The target is the flagellar motor switch protein FliG C-terminal domain-containing protein from Hydrogenovibrio, possibly a single domain of it.

Target sequence: MKLGIKKLHENEWQVHIGNAMIRMDCFSLELLNIALEHLQALESGQEHSVLKSYVHLADHLMLLSPSDLQTLMRAVANEDVLILLLTANNPDLNEKVLSNTGGILAKQLQADLERTPMPNHEVAKAAIRRVIEKMYEFDGDGVIQVQAGEERYI

Starting minibinder: SSLSKKEKKKLIKKLVKQAKKNPEVRDEFEKQVSQMSPEVRKQIEAVIKKLLKGDDDDDGFSEEILTLIIEGFLKVMVRLALKGKSVWIN

Predicted starting complex, target first:
Amino acid sequence: MKLGIKKLHENEWQVHIGNAMIRMDCFSLELLNIALEHLQALESGQEHSVLKSYVHLADHLMLLSPSDLQTLMRAVANEDVLILLLTANNPDLNEKVLSNTGGILAKQLQADLERTPMPNHEVAKAAIRRVIEKMYEFDGDGVIQVQAGEERYI
Amino acid sequence: SSLSKKEKKKLIKKLVKQAKKNPEVRDEFEKQVSQMSPEVRKQIEAVIKKLLKGDDDDDGFSEEILTLIIEGFLKVMVRLALKGKSVWIN
């Protein structure tokens, strides 16, 4: 009986559970991590918000270079970026995004951040998922580079 | 597919032995357990202690606790993989 995760190459992992094997990319691993956090909380009786896990996922935008962040923002809906920033509620992330947005759009985004009510949880999760899924798609295609940790053997 | 209680015990013994050999796995698993309620932590620690002593025939083990331990190790492996590290247990 096996349990393990083996890197096959840059954006391809092999997940083994018993006799089952699943190939996963980094985005799929992130979603698996969120699902496991939720299951652990349910089974241990802990209070847990799945949205909190998505907020942590949204903070991965901090890992992008300025030019890569600009590339990503051109490929996703402006509304999804707004919802992501509102939900993450991270002043450093807000500054990073605003400083990498064109002047007219930055003014619109700043104004919207100040006047837009918090979205419901399902809207927030969907927006974060769309932005982060695109980020990992571009990373896997070599369009941008997410700053990952060093590879280490165990 | 669903594992039997006996299969879960056997897997946990392998996982714990691997964790003893690998500080990154051990430390991350202990971090996760420390975030659980004190009651759940005590149950997990008791199960692991008994399984390491070879007390496999104790049918008093909670299947819910066995599942939590296995999911905890899977989460550890996922988190290490997201940091670029492979973890393998045969």
């Amino acid at each position: 009986m096996k349990l393990g995760i083996k890197k096959l190459h840059e954006n391809e992992w092999q997940v083994h559970i018993g006799n089952a094997m699943i190939r996963m990319d980094c985005f799929s691993l992130e979603l698996l991590n969120i699902a496991l956090e939720h299951l652990q909380a349910l089974e241990s009786g802990q209070e847990h918000s799945v949205l909190k896990s998505y907020v942590h996922l949204a903070d991965h935008l901090m890992l992008l270079s300025p030019s890569d962040l600009q590339t990503l923002m051109r490929a996703v809906a402006n509304e999804d970026v707004l919802i992501l920033l509102l939900t993450a509620n991270n002043p450093d992330l807000n500054e990073k995004v605003l400083s990498n947005t064109g002047g007219i759009l930055a003014k619109q985004l700043q104004a919207d951040l100040e006047r837009t009510p918090m979205p419901n949880h399902e809207v927030a999760k969907a927006a974060i998922r769309r932005v982060i899924e695109k980020m990992y798609e571009f990373d896997g295609d070599g369009v941008i580079q997410v700053q990952a940790g060093e590879e280490r053997y165990i | 597919s669903s594992l039997s209680k006996k299969e879960k015990k056997k897997l946990i013994k392998k996982l714990v032995k691997q964790a003893k050999k690998n500080p990154e796995v051990r430390d991350e698993f202990e971090k996760q357990v420390s975030q659980m309620s004190p009651e759940v932590r005590k149950q997990i620690e008791a199960v692991i202690k008994k399984l390491l002593k070879g007390d496999d025939d104790d049918d008093g083990f909670s299947e819910e606790i066995l599942t939590l331990i296995i999911e905890g190790f899977l989460k550890v492996m996922v988190r290490l993989a997201l940091k670029g590290k492979s973890v393998w247990i045969n």

All structures and effects on binding below are a structure prediction model's presumably reasonable guesses, and none was measured.

Round 1 made the binder mutation N90G, which was predicted to be deleterious. N90, the binder's C-terminal residue, had only grazed target M1 and K2, yet the variant could not be placed on the target with confidence. Glycine may have loosened the end of the adjoining strand, but such faint contacts explained little.

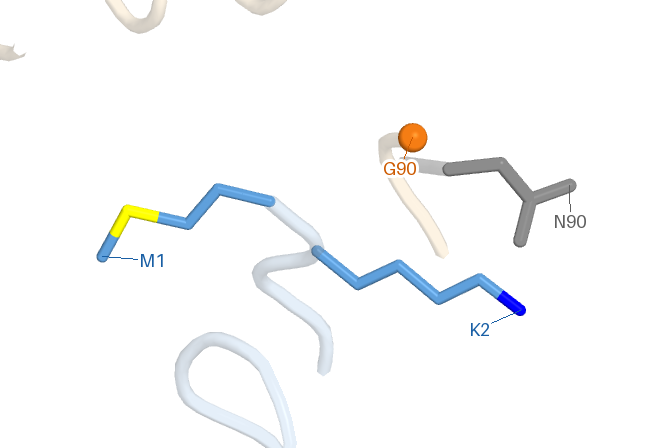
Close-up of N90G with target M1 and K2, showing the old side chain in gray, the new one in orange and target residues in blue. Here and below, any dashes link polar atoms that lie close in one sampled model; the text goes by what most predictions agree on, which may be fewer bonds.

With L68N in round 2, computed binding went down. L68, in the binder's fourth helix, had rested against target Q40, E43 and S44, and no reliable complex emerged without it. Asparagine is polar and a poorer helix former, so it probably could not replace leucine's cover of that surface.

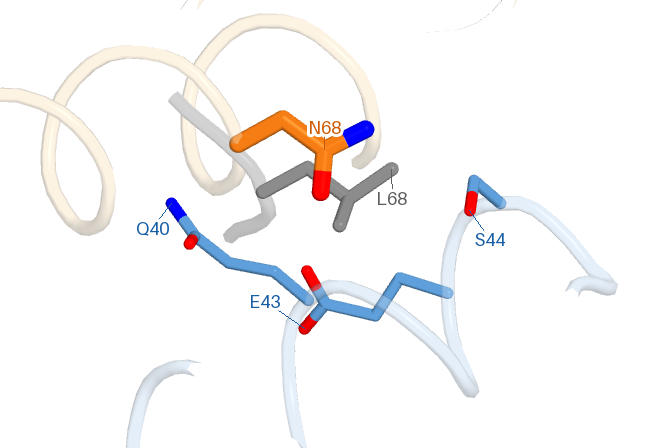
L68N beside target Q40, E43 and S44.

Round 3 combined I70M, K85W and V87H and was inferior by the score, with an uncertain binding mode. Binder I70 had made no stable contact, loop residue K85 had brushed target W13, and V87 had formed a backbone hydrogen bond with target I5. Losing a strand-favoring valine may have disturbed that pairing, though no mutation could be singled out.

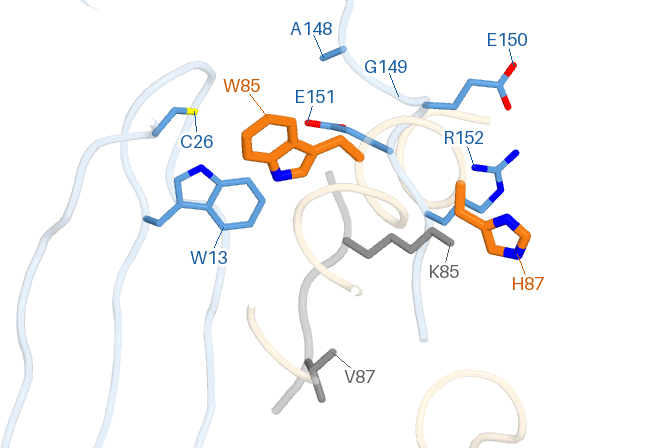
K85W and V87H, overlaid on the earlier design's pose, with target W13, C26 and A148 through R152.

S37L, L74Y and A81M, in round 4, were together predicted to be damaging. Binder S37 had lain in a loop at the fringe, near target Q46. In the fourth helix, L74 had met target L36, and A81 had fitted against target I5 and W13. The larger side chains may have crowded these sites, but the model offered no dependable pose to check.

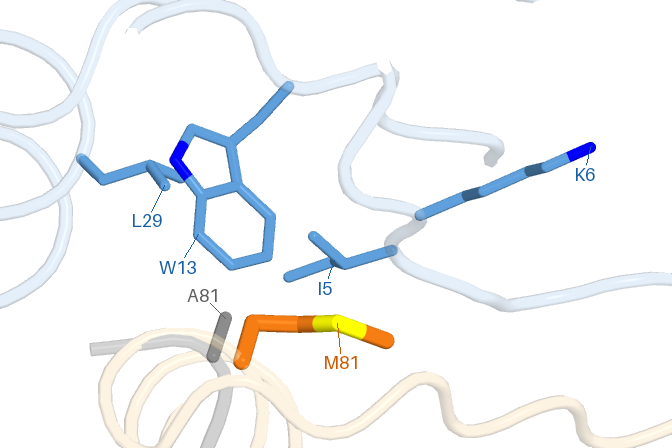
A81M among target I5, K6, W13 and L29.

The modelled interaction got weaker with E24K in round 5. E24, in the binder's second helix, had no lasting contact with the target, so the contacts did not explain why this charge reversal left the placement uncertain.

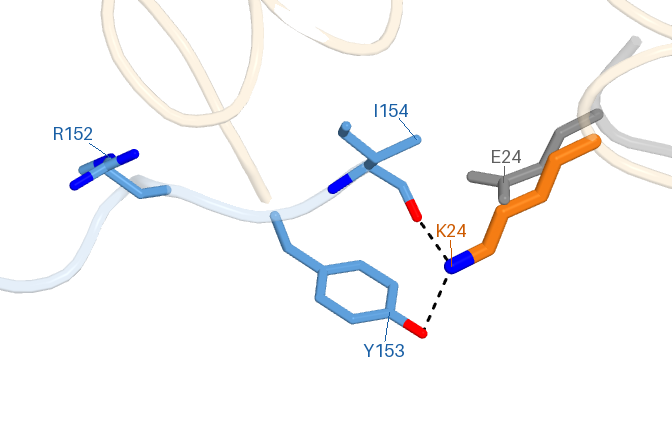
E24K with target R152, Y153 and I154.

Round 6 introduced E71P, K75P and I89F, a set predicted to be deleterious. Binder E71 had sat near the like-charged target E43. K75 had lain along target L36 and E37, with a salt bridge to E37 and a hydrogen bond to Q40, while I89 had paired with the backbone of target L3. No credible pose remained, plausibly because prolines, which lack a backbone NH, disrupted the fourth helix.

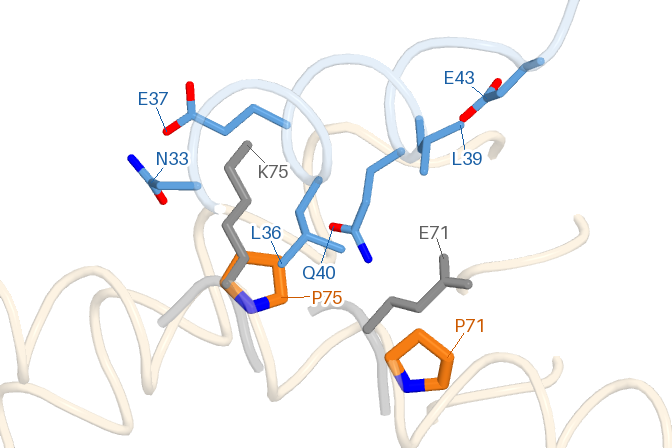
K75P and E71P facing target N33, L36, E37, L39, Q40 and E43.

Computed binding fell in round 7 with L68D, K75F and M77V, and the pose was unresolved. Binder M77 had covered target L3, G4 and I5, a reach that valine might lack. Aspartate at 68 would put a negative charge near target E43, and phenylalanine at 75 could not keep lysine's polar bonds. Any of these could have contributed.

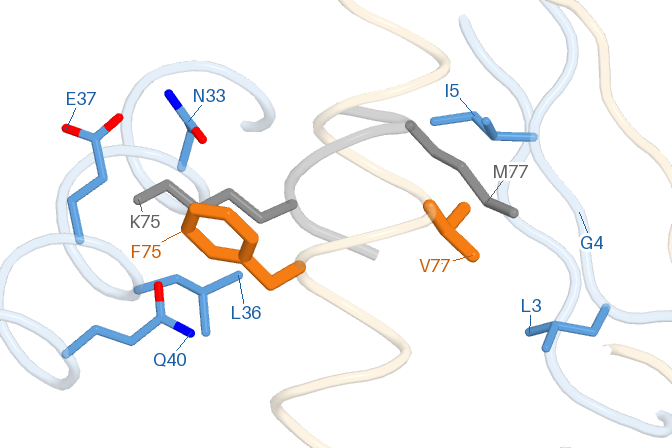
K75F and M77V with target L3, G4, I5, N33, L36, E37 and Q40.

Round 8 tested L74F alone, and it was inferior by the score. The leucine had touched target L36, whereas the phenylalanine variant had no trustworthy placement. Taken with the tyrosine in round 4, this suggested that the site was too tight for an aromatic ring.

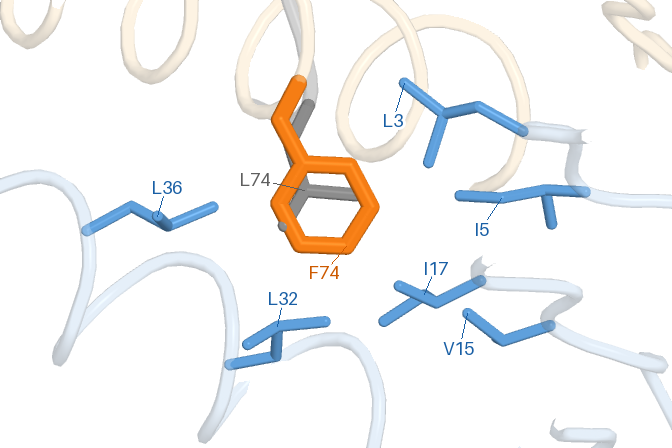
L74F amid target L3, I5, V15, I17, L32 and L36.

K75E, in round 9, was predicted to be damaging and yielded no convincing complex. Where the binder's lysine had paired with target E37, glutamate would set acid against acid, so repulsion was a likely cause. The starting design was still the current lead.

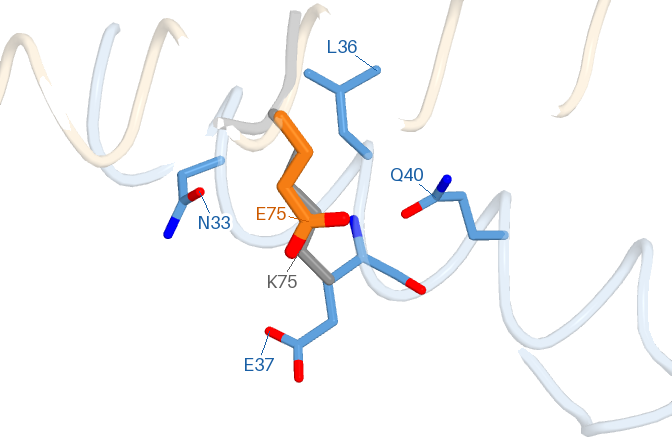
K75E opposite target N33, L36, E37 and Q40.

Round 10 paired E71I with K83R, and the modelled interaction got much stronger. Binder E71 had been close to target E43, while I71 settled against target L39 and Q40. Position 83, in the same helix, only skimmed target E150 with either side chain. Exchanging a repulsive charge for nonpolar contact was thus the likelier explanation, although it was not tested alone.

Binder M36, T67 and L74 also picked up contacts with target Q40, E43 and L3, respectively. The gain came even though binder K75 lost its salt bridge, V78 left target I5 and W88 left target K2. This variant became the current lead.

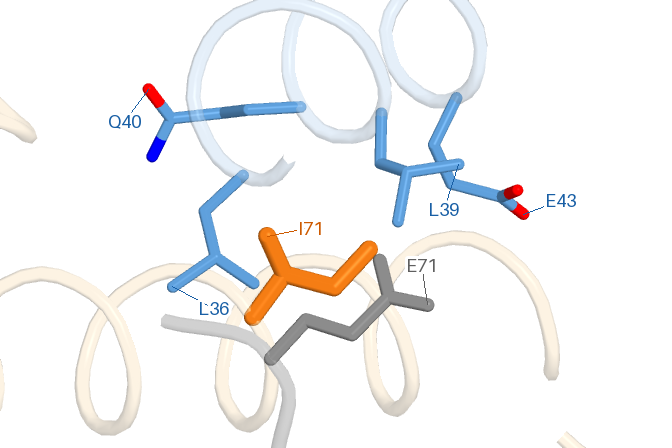
E71I with target L36, L39, Q40 and E43.

L3Y and G84E lowered computed binding in round 11. Binder position 3 touched target M1 as either leucine or tyrosine. Loop residue G84 had just reached target K7, but E84 came near the like-charged target E10. Despite some new contacts elsewhere, binder M77 lost target G4 and I89 lost its backbone bond to target L3. Repulsion or reduced loop flexibility may have pulled the strand out of place.

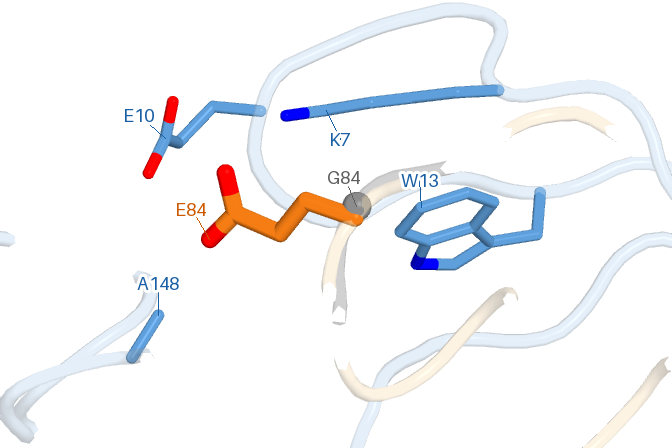
G84E near target K7, E10, W13 and A148.

In round 12, M36L, M77I and L82K were predicted to be strongly deleterious. Binder M36 had leaned on target Q40, M77 on target L3 through I5, and L82 on target C26, L29 and E30. The variant could not be docked with any certainty, perhaps because several nonpolar contacts were altered at once.

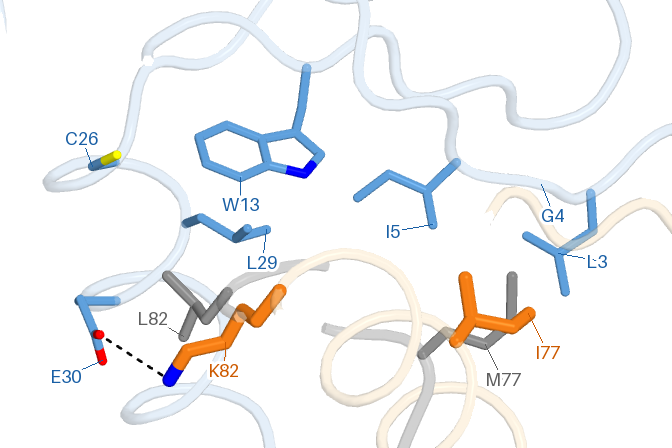
L82K and M77I with target L3, G4, I5, W13, C26, L29 and E30.

Round 13 made the single mutation K75L, which was predicted to be beneficial. Leucine gave up lysine's hydrogen bond to target Q40 but nestled against target L36, E37 and Q40. Binder I71 reached target E43, R79 regained a hydrogen bond to target N33 and W88 returned to target K2, while V78 lost target L29. With the salt bridge at 75 already gone, a helix-friendly nonpolar residue apparently suited the site better, and it avoided the repulsion expected of glutamate. K75L was carried forward.

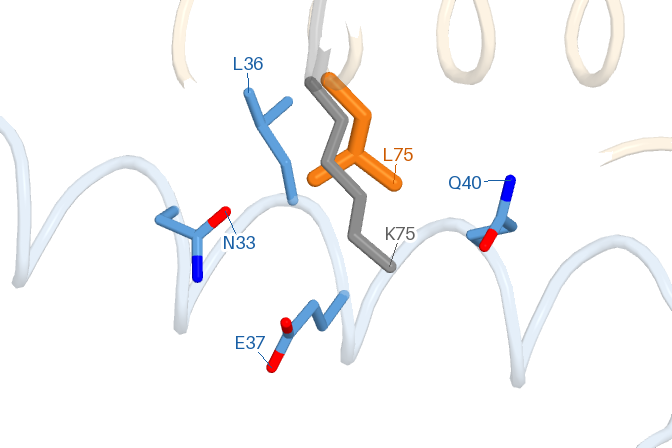
K75L against target N33, L36, E37 and Q40.

Q18K and Q35K, in round 14, were predicted to be neutral. Position 18, in the binder's first helix, stayed out of steady contact, and position 35, in the second, remained at the margin of target Q46. Binder L3 picked up target M1, but neither lysine found a partner, and the current lead was unchanged.

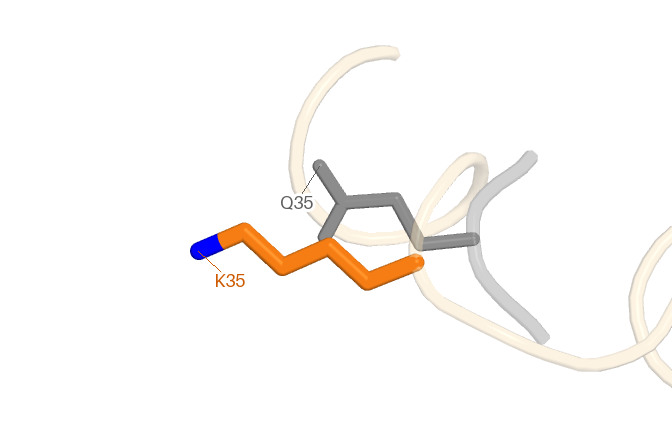
Q35K, with no target residue close enough to be drawn.

Round 15 brought E64Q, T67R and I89V, and the result was superior by the score. In the fourth helix, E64 had hardly reached target E43, whereas Q64 hydrogen-bonded to its backbone. R67 kept threonine's contact with E43 and added a salt bridge. V89 preserved the backbone bond to target L3 but lost isoleucine's side-chain contact, and binder L3 touched target M1. Better charge matching around E43 probably drove the gain, though the mutations were not separated. All three entered the current lead.

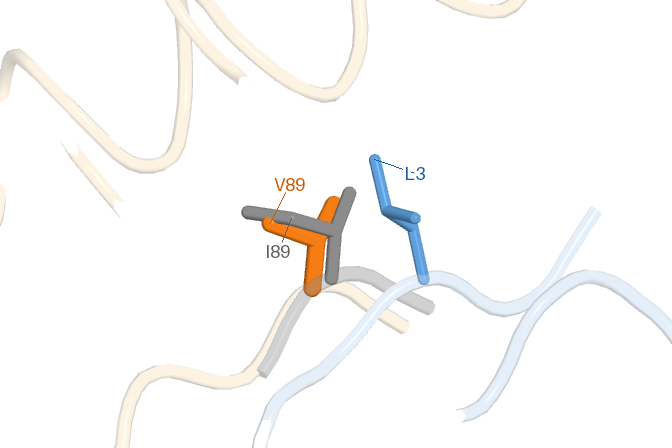
I89V next to target L3.

The modelled interaction weakened with R79K and L82K in round 16. Binder K79 kept the salt bridge to target E37 but lost arginine's hydrogen bond to target N33. K82 still touched target L29 and now formed a salt bridge with target E30. Elsewhere, binder L75 lost target N33, M77 lost target G4, and S86 lost its hydrogen bond to the backbone of target K7. The new ion pair apparently did not make up for a looser fit.

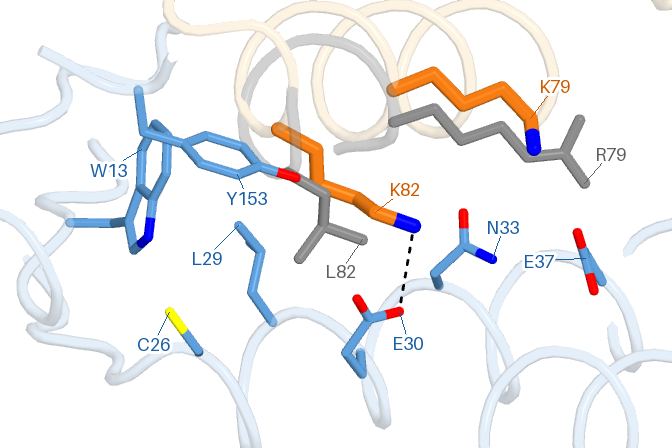
L82K and R79K with target W13, C26, L29, E30, N33, E37 and Y153.

R67I, L68A and R83K were predicted to be damaging in round 17. Binder I67 still touched target E43 but could form no salt bridge. A68 only grazed target Q40 and E43, where leucine had covered E43 and S44, and K83 lost arginine's faint contact with target E150. Binder V78 regained target I5, but the thinner contact around E43 likely mattered more.

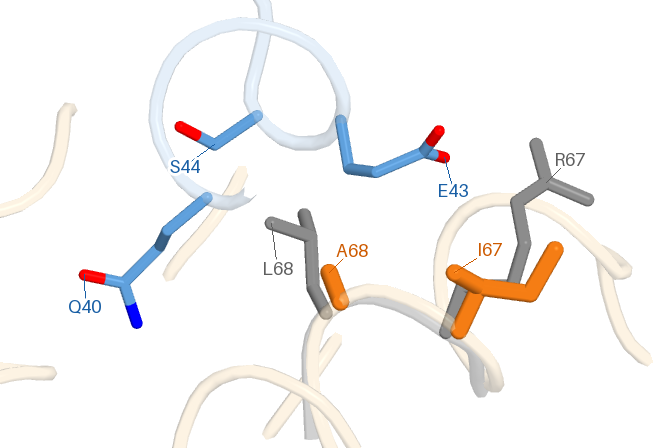
L68A and R67I beside target Q40, E43 and S44.

In round 18, S37M and R67Y sent computed binding down. Binder position 37 stayed peripheral to target Q46, while Y67 lay against target E43 without the salt bridge. Binder L82 gained target N33, and W88 lost target K2. As with isoleucine, contact at 67 seemed insufficient without the positive charge, although both replacements came with other mutations.

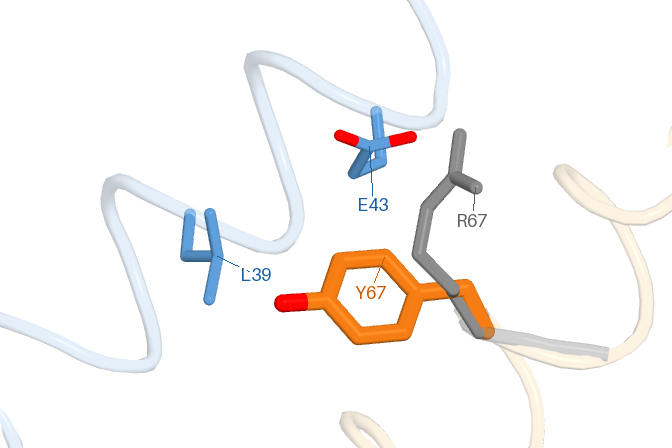
R67Y with target L39 and E43.

The best design was the one from round 15, carrying E64Q, T67R, E71I, K75L, K83R and I89V. It was far superior to the start by the score, and its interface was predicted with confidence.

Final minibinder: SSLSKKEKKKLIKKLVKQAKKNPEVRDEFEKQVSQMSPEVRKQIEAVIKKLLKGDDDDDGFSEQILRLIIIGFLLVMVRLALRGKSVWVN

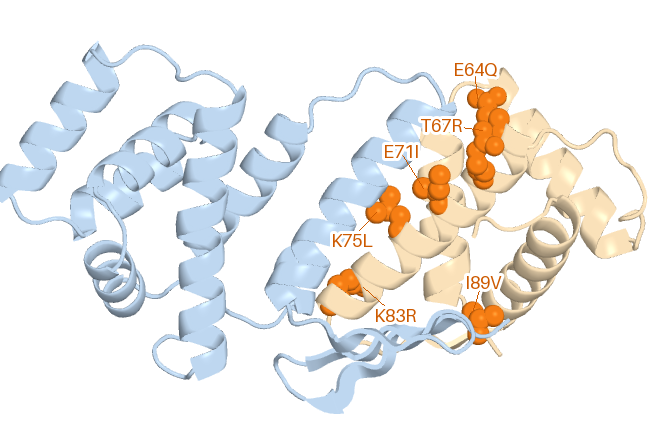
The final complex, with the target in pale blue, the binder in pale orange and side chains that differ from the start as orange spheres.

The predictions favored a binder that laid a helix along target L29 through S44 and paired a short strand with target L3 through I5. The helix did best with aliphatic side chains: L68, I71, L74, L75, V78 and L82 covered the target helix, while M77 and the small A81 met the target strand. Polar partners completed that face, with binder R67 and Q64 at target E43, R79 at target N33 and E37, and Q32 at target Q40. Binder V87 and V89 supplied backbone pairing, S86 bonded to the backbone of target K7, and W88 lay over target K2, G4 and H16.

Single mutations argued against asparagine at binder position 68, phenylalanine at 74, glutamate at 75, lysine at 24 and glycine at 90. Combined mutations suggested, less firmly, avoiding acids near target E43 and E10, prolines in the binding helix, β-branched residues at 77, lysine at 82 and loss of the arginines at 67 and 79. Overall, the model favored close aliphatic contact along the target helix, with well-placed positive charges beside its glutamates.